# Substitutions in a minibinder against PutR

The target was PutR, a predicted GntR-family regulator of proline utilization from a plant metagenome, or possibly one domain of it.

Target sequence: MGKGPTVVTLSWDVAAQIYKIRLLLEQSAVADCTARLTPKASAKIRAYLSEFKRAYAGDDVNLIIAVSTRLYEEIFSVAGHGVAWEVVQRLNGRISRLRVMTMKSSDRPMTGYQRIEAICNAICVLKDPVQAQRAVAEHINEAAGIAKKILEKEDGTK

Starting minibinder sequence: SDEELKNLSYELAYKLYKYIYADDDDGDDSEEEIERKKDIIRDNAKEEDGRKDLREILDYIEQ

Folding the sequences together gives this model.
Amino acid sequence: MGKGPTVVTLSWDVAAQIYKIRLLLEQSAVADCTARLTPKASAKIRAYLSEFKRAYAGDDVNLIIAVSTRLYEEIFSVAGHGVAWEVVQRLNGRISRLRVMTMKSSDRPMTGYQRIEAICNAICVLKDPVQAQRAVAEHINEAAGIAKKILEKEDGTK
Amino acid sequence: SDEELKNLSYELAYKLYKYIYADDDDGDDSEEEIERKKDIIRDNAKEEDGRKDLREILDYIEQ
Repeated sequence: MGKGPTVVTLSWDVAAQIYKIRLLLEQSAVADCTARLTPKASAKIRAYLSEFKRAYAGDDVNLIIAVSTRLYEEIFSVAGHGVAWEVVQRLNGRISRLRVMTMKSSDRPMTGYQRIEAICNAICVLKDPVQAQRAVAEHINEAAGIAKKILEKEDGTK
Repeated sequence: SDEELKNLSYELAYKLYKYIYADDDDGDDSEEEIERKKDIIRDNAKEEDGRKDLREILDYIEQ
């Protein structure tokens, strides 16, 4: 299991750093996205939130990840943070297996949707950049906590 | 126009789809994807906050 040549050996120490970088970049992007929001961008973000709802209801992890990518791409694009988006995508690639495993954690299927909903509502309904940043932090911290448990469990199983 | 948004016609849903997705790299949507996105817009129009955005878009389009 831990012998894959390039993909699988990920310590919590490295994963934690990746989540910290994602938090900083995603918080910056959602704040600027909120400040620059147009009705067109808002309608598009709401459409992705509706697609998330359908994906979570169907327990379709691959679709959840795909829609997440499109949502954050829109957020970073509206914010004007194209370079930061490239960095986030690279970092997400390094934790792609962990992201799948985190979403397959079965004890809270609708909680994941509620975190995404809180982000989208802070942007589109509240139009509050600070609340959008808080919602992103809550989402990232929750994902990181689940990821930590997964990596600790894999170590304990060994 | 608020009543039209609550009961979004096929023609109006397509008009909103075209505007919302026009400036992105979405020009390659299949017919199936177009219908799916129109259904999502129609569903969002049933919610007050979603209608608010769509109303502003419609007012702009219809200038």

All structures and binding changes described here were computed by a predictive model, and none was measured at the bench.

## I20V/R36F

Computed binding went up with I20V/R36F. In the binder's second helix, V20 kept the isoleucine's packing against target A43 and K44. In the third, R36 had formed a salt bridge with target E51 but lay close to the like-charged R70, whereas F36 packed against target E51 and R54. Binder Y21 also reached target A47. Relief of charge repulsion may have helped, though neither substitution was tested alone. This mutant became the incumbent.

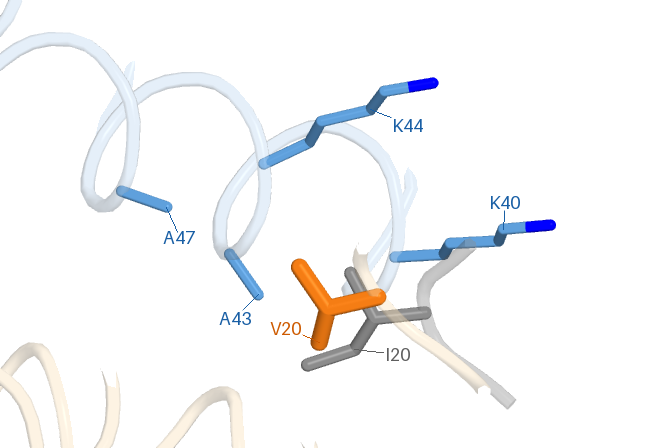
I20V beside target K40, A43, K44 and A47, with the old side chain gray, the new one orange and target residues blue. Only one of the repeated predictions is pictured each time, with dashes for its possible hydrogen bonds; some don't hold up in repeat predictions, and the text doesn't count them.

## G50Y/E56R

G50Y/E56R produced a large predicted loss. In the binder's fourth helix, G50 had grazed target R46 and E56 had rested on target P39. The mutant could not be placed reliably, so crowding by tyrosine and repulsion between arginine and this basic surface were only conjectures. The incumbent stayed.

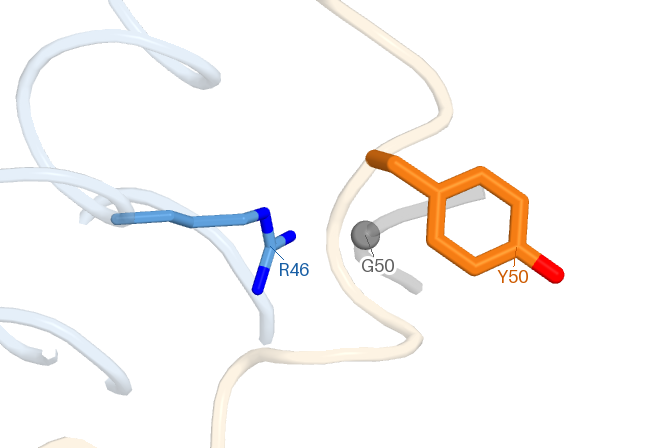
G50Y near target R46, with the mutant superimposed on the earlier design's pose.

## N44V/D49E

This pair was predicted to be advantageous. Binder N44 had leaned on target R46 and hydrogen-bonded to target S50. Valine packed against target R46 and A47, while binder D43 took over the bond to S50. Binder E49 lost the aspartate's packing on target V125 and only brushed R46. The gain plausibly came from covering a nonpolar patch while keeping the serine satisfied. Both substitutions were carried forward.

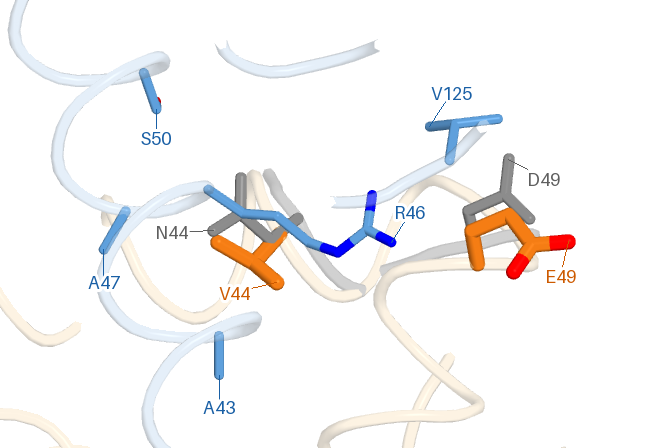
N44V and D49E with target A43, R46, A47, S50 and V125.

## I40N/I57W

Predicted affinity was far lower for I40N/I57W, which was discarded. Binder I40 had lain against target A47, S50, E51 and R54, and binder I57 against target P39 and K40. No dependable pose emerged. Making the first site polar or the second much bulkier could each have spoiled the fit.

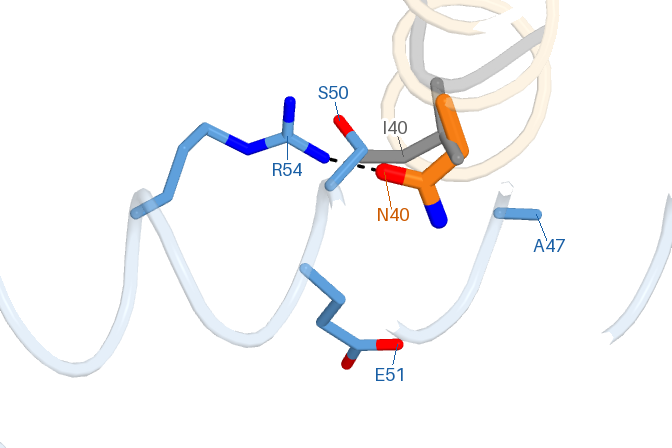
I40N with target A47, S50, E51 and R54.

## D43N/I57L

Computed binding fell sharply with D43N/I57L. Binder D43 had hydrogen-bonded to target S50 and paired with target R54, but the neutral asparagine hardly reached either. Binder L57 kept target K40 and lost P39, and binder Y19 came off K40. A new salt bridge from binder D39 to R54 apparently did not compensate, and the incumbent stood.

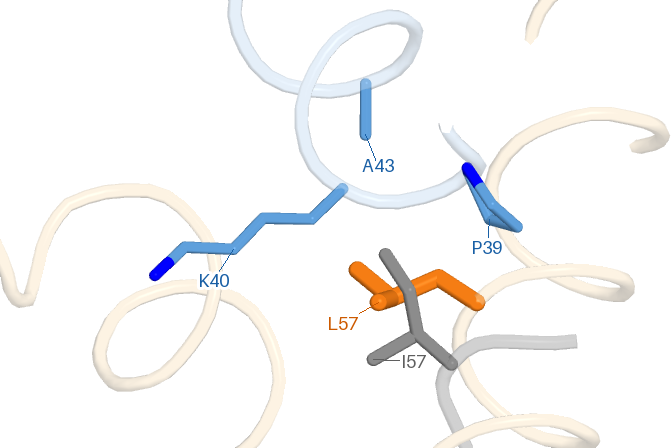
I57L beside target P39, K40 and A43.

## K38M/K46Q/E49D/E56I

Predicted binding was improved, and this mutant became the incumbent. Binder positions 38 and 46, in the third helix, had no lasting target contact before or after. Position 49 returned to aspartate, lightly touching target R46 and V125. Binder I56 packed on target P39 as the glutamate had. An aliphatic side chain may suit the proline ring better, and shedding lysines may suit a basic target surface, but the contributions could not be separated.

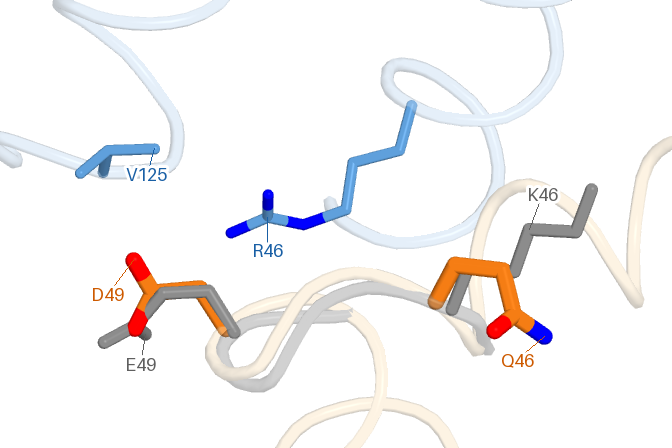
E49D and K46Q with target R46 and V125.

## Y19L/I40G/L54F/I57A

These substitutions were predicted to be severely damaging and were dropped. Binder Y19 had packed on target K40, I40 on the patch around target A47, and I57 on target P39, while binder L54 had skimmed target A43. The model found no credible pose, perhaps because glycine and alanine removed so much packing surface.

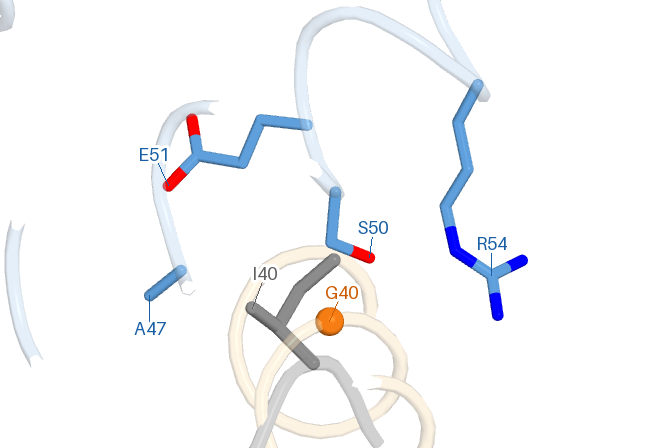
I40G with target A47, S50, E51 and R54.

## D39E/I40W/D53L/I57L

A large predicted loss ruled out this mutant. Binder E39 turned a glancing contact with target R54 into a salt bridge, but W40 kept only target A47 and E51 from the isoleucine's footprint. Binder L53 packed on target P39, S42 and R46, giving up the aspartate's hydrogen bond to S42 and salt bridge to R46. Binder L57 touched target K40 as well as P39, and binder Y21 lost its hold on target A47 and E51. The added packing seemed a poor exchange for the lost interactions.

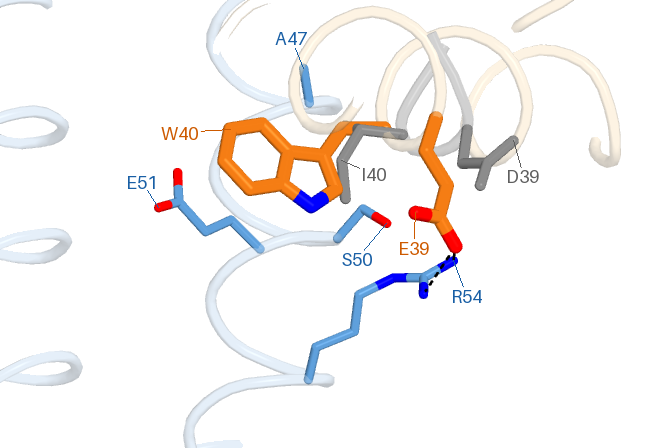
I40W and D39E against target A47, S50, E51 and R54.

## V20I/F36E/V44L/E47D

Predicted binding was greatly reduced, leaving the incumbent in place. Binder I20 and L44 kept the valines' partners, and the loop residue D47 just reached target R46. Binder E36 replaced aromatic packing with a salt bridge to target R54. Binder Y21 lost target A47, and binder D43 its bond to target S50. Larger aliphatic side chains may have wedged the helices apart, or the phenylalanine may have been missed.

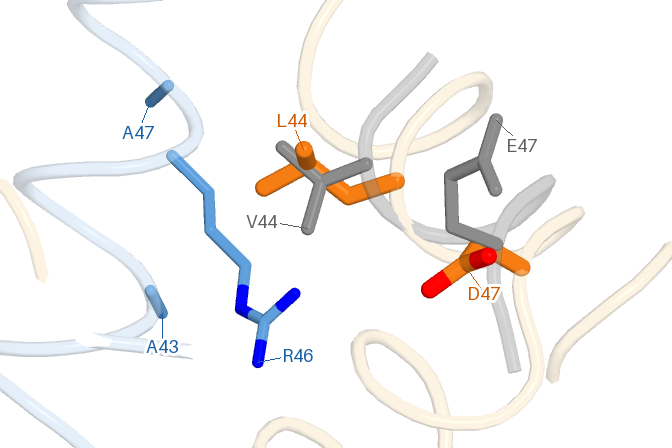
V44L and E47D near target A43, R46 and A47.

## Y19F/I40K

Computed binding went down steeply with Y19F/I40K, and it was rejected. No trustworthy pose was obtained. Binder F19 lacked only the hydroxyl of a ring that had packed on target K40. Binder K40 was the likelier culprit, since it put a positive charge where isoleucine had lain against target A47 and R54.

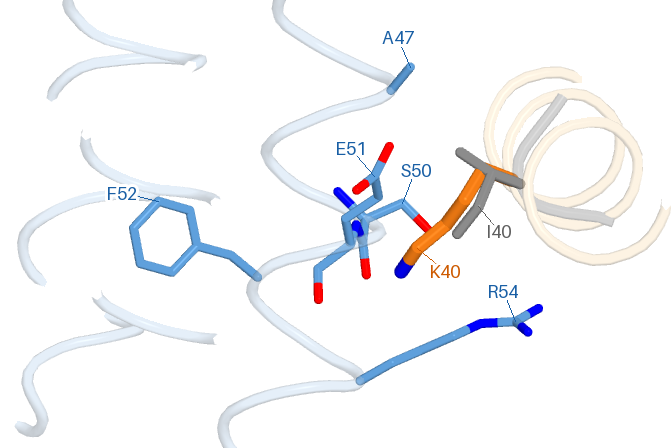
I40K with target A47, S50, E51, F52 and R54, the mutant overlaid on the earlier design's pose.

## D23N/F36Y/G50Q/D53S

Predicted affinity was much lower, and the incumbent was retained. The binder shifted: its N23 grazed target R90, Q50 the region around target G82, and S53 target L25 and A84, while Y36 had no stable partner. Losing the salt bridges from binder D23 to target K40 and from binder D53 to target R46 may have unmoored it.

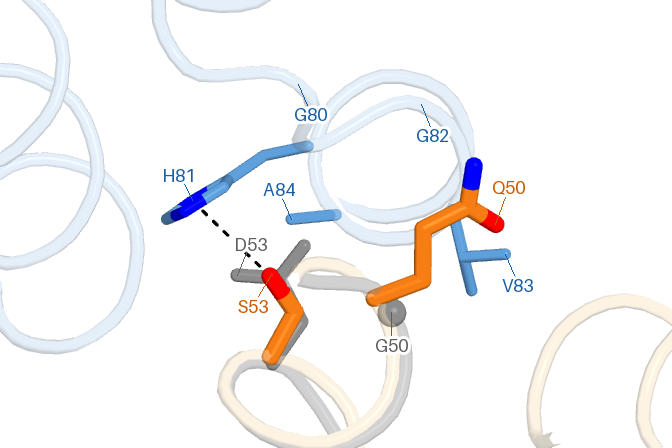
D53S and G50Q near target G80, H81, G82, V83 and A84, with the old binder superimposed on the new pose.

## S9T/E62N

S9T/E62N was predicted to be tolerated. Binder position 9, in a loop, and position 62, near the C terminus, stayed clear of the target with either side chain. The mutant was not adopted.

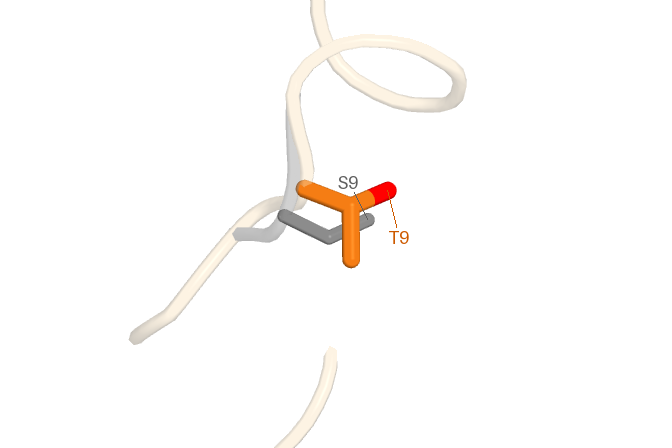
S9T, with no target residue close enough to draw.

## E31D/E62N

Predicted binding was essentially unchanged. Shortening the acid at binder position 31, in the third helix, made no target contact, nor did N62. The incumbent remained.

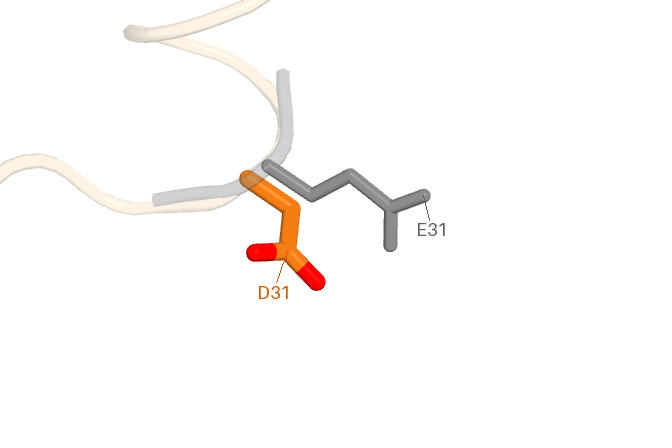
E31D, with no target residue within drawing range.

## Y21W/D23E/F36V/D49G

This mutant gave a predicted loss and was set aside. Binder W21 still packed on target A47 but lost the tyrosine's hydrogen bond to target E51. Binder E23 preserved the salt bridge to target K40, and G49 still skimmed target R46. Binder V36 no longer reached the target, and neighboring I40 lost target S50 and R54, suggesting that this end of the interface had loosened.

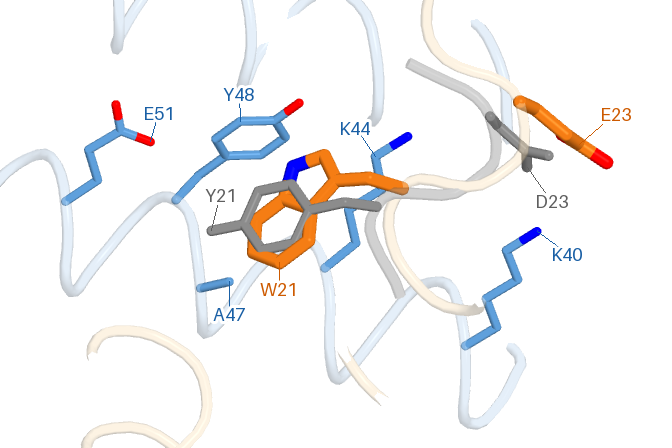
Y21W and D23E with target K40, K44, A47, Y48 and E51.

## D26F/F36L/D43N/D53E

Computed binding dropped heavily, so none of these was kept. Binder D26 had been a loop residue without a partner, but F36 and D43 had both engaged target R54, and D53 had held target S42 and R46. With no reliable pose, the loss could not be traced to any one substitution.

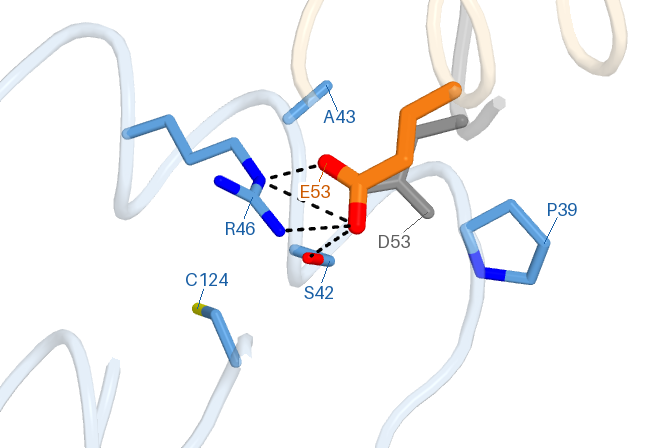
D53E with target P39, S42, A43, R46 and C124.

## L5I/E62N

Predicted affinity barely moved with L5I/E62N. Binder position 5, in the first helix, lay off the interface before and after, as did position 62. The incumbent was unchanged.

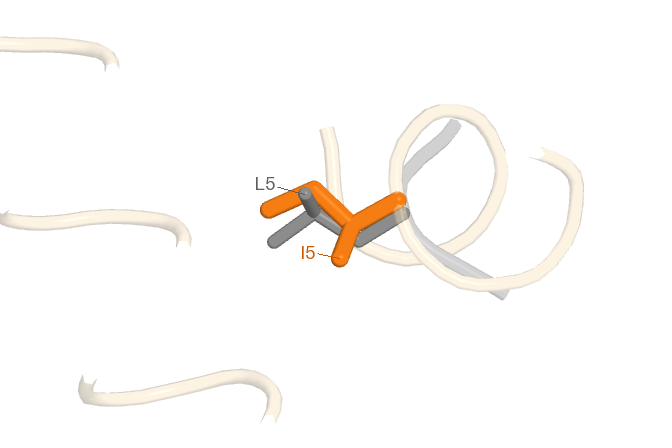
L5I, with no target residue near enough to show.

## D49E/G50N

The pair was predicted to be neutral and was not taken forward. Previously marginal binder positions now engaged the target: E49 formed a salt bridge with R46 and packed on V125, and N50 hydrogen-bonded to R46. Binder D53, however, lost its own salt bridge to that arginine, which seemed simply to have changed partners.

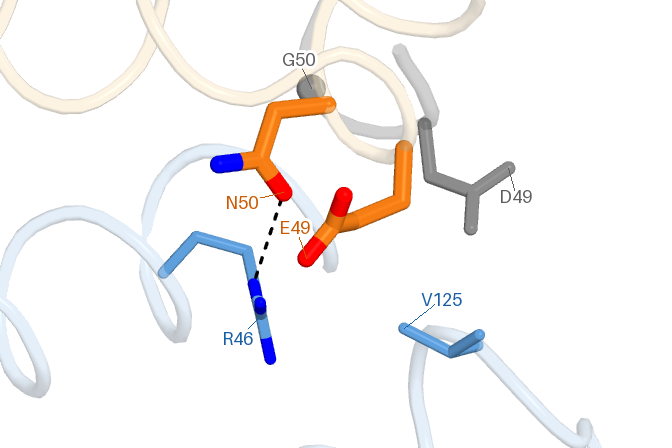
D49E and G50N beside target R46 and V125.

## Y19L/D24F

Y19L/D24F was predicted to be strongly damaging and was discarded. Binder L19 scarcely reached target K40, on which the tyrosine had packed. In the following loop, binder D24 had formed a salt bridge with target K44 and a hydrogen bond with target Y48. Phenylalanine could make neither and found no steady contact, which plausibly explained much of the loss.

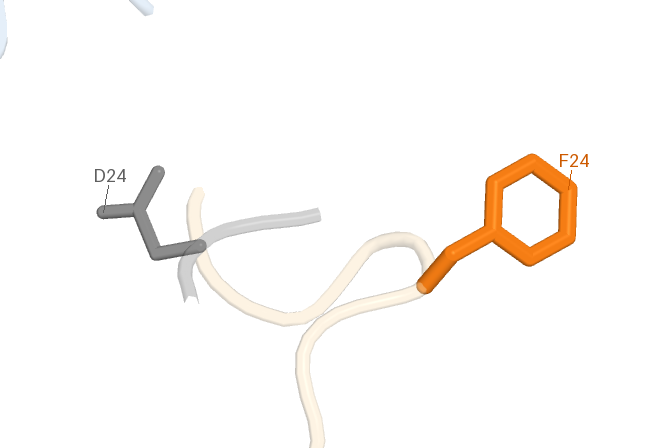
D24F, with the old binder overlaid on the new pose and no target residue close enough to draw.

## The final design and what the target favored

The best design carried I20V/R36F/K38M/N44V/K46Q/E56I. Its predicted binding was far better than that of the starting design, and its interface was modelled with confidence.

Final sequence: SDEELKNLSYELAYKLYKYVYADDDDGDDSEEEIEFKMDIIRDVAQEEDGRKDLRIILDYIEQ

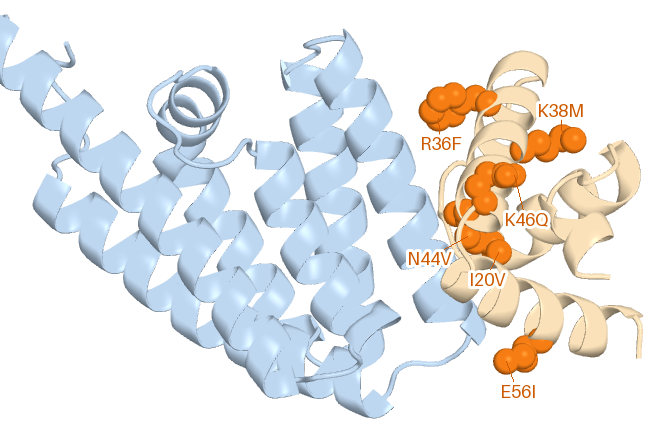
The whole final complex, with the target pale blue, the binder pale orange and side chains that differ from the start as orange spheres.

The predictions favored compact, branched hydrophobic side chains against the target's helical face: binder V20 on A43 and K44, I40 and V44 around A47, and I56 and I57 on P39. Aromatics flanked them, with binder Y19 on target K40, F36 on target E51 and R54, and Y21 on target A47 and hydrogen-bonded to E51.

The target's basic residues were matched by acids: binder D23 for K40, D24 for K44, D43 for R54 and D53 for R46. The last three also hydrogen-bonded to target Y48, S50 and S42, respectively. Binder positions 5, 9, 31 and 62 tolerated the mild changes tried, and extra contacts with target R46 brought no predicted gain.

The predictions argued against neutralizing those acids, adding positive charge at the interface, or replacing binder Y19, F36, I40 or I57. Every substitution there came with a predicted loss, although always alongside other changes, so the case rested on recurring patterns rather than isolated tests.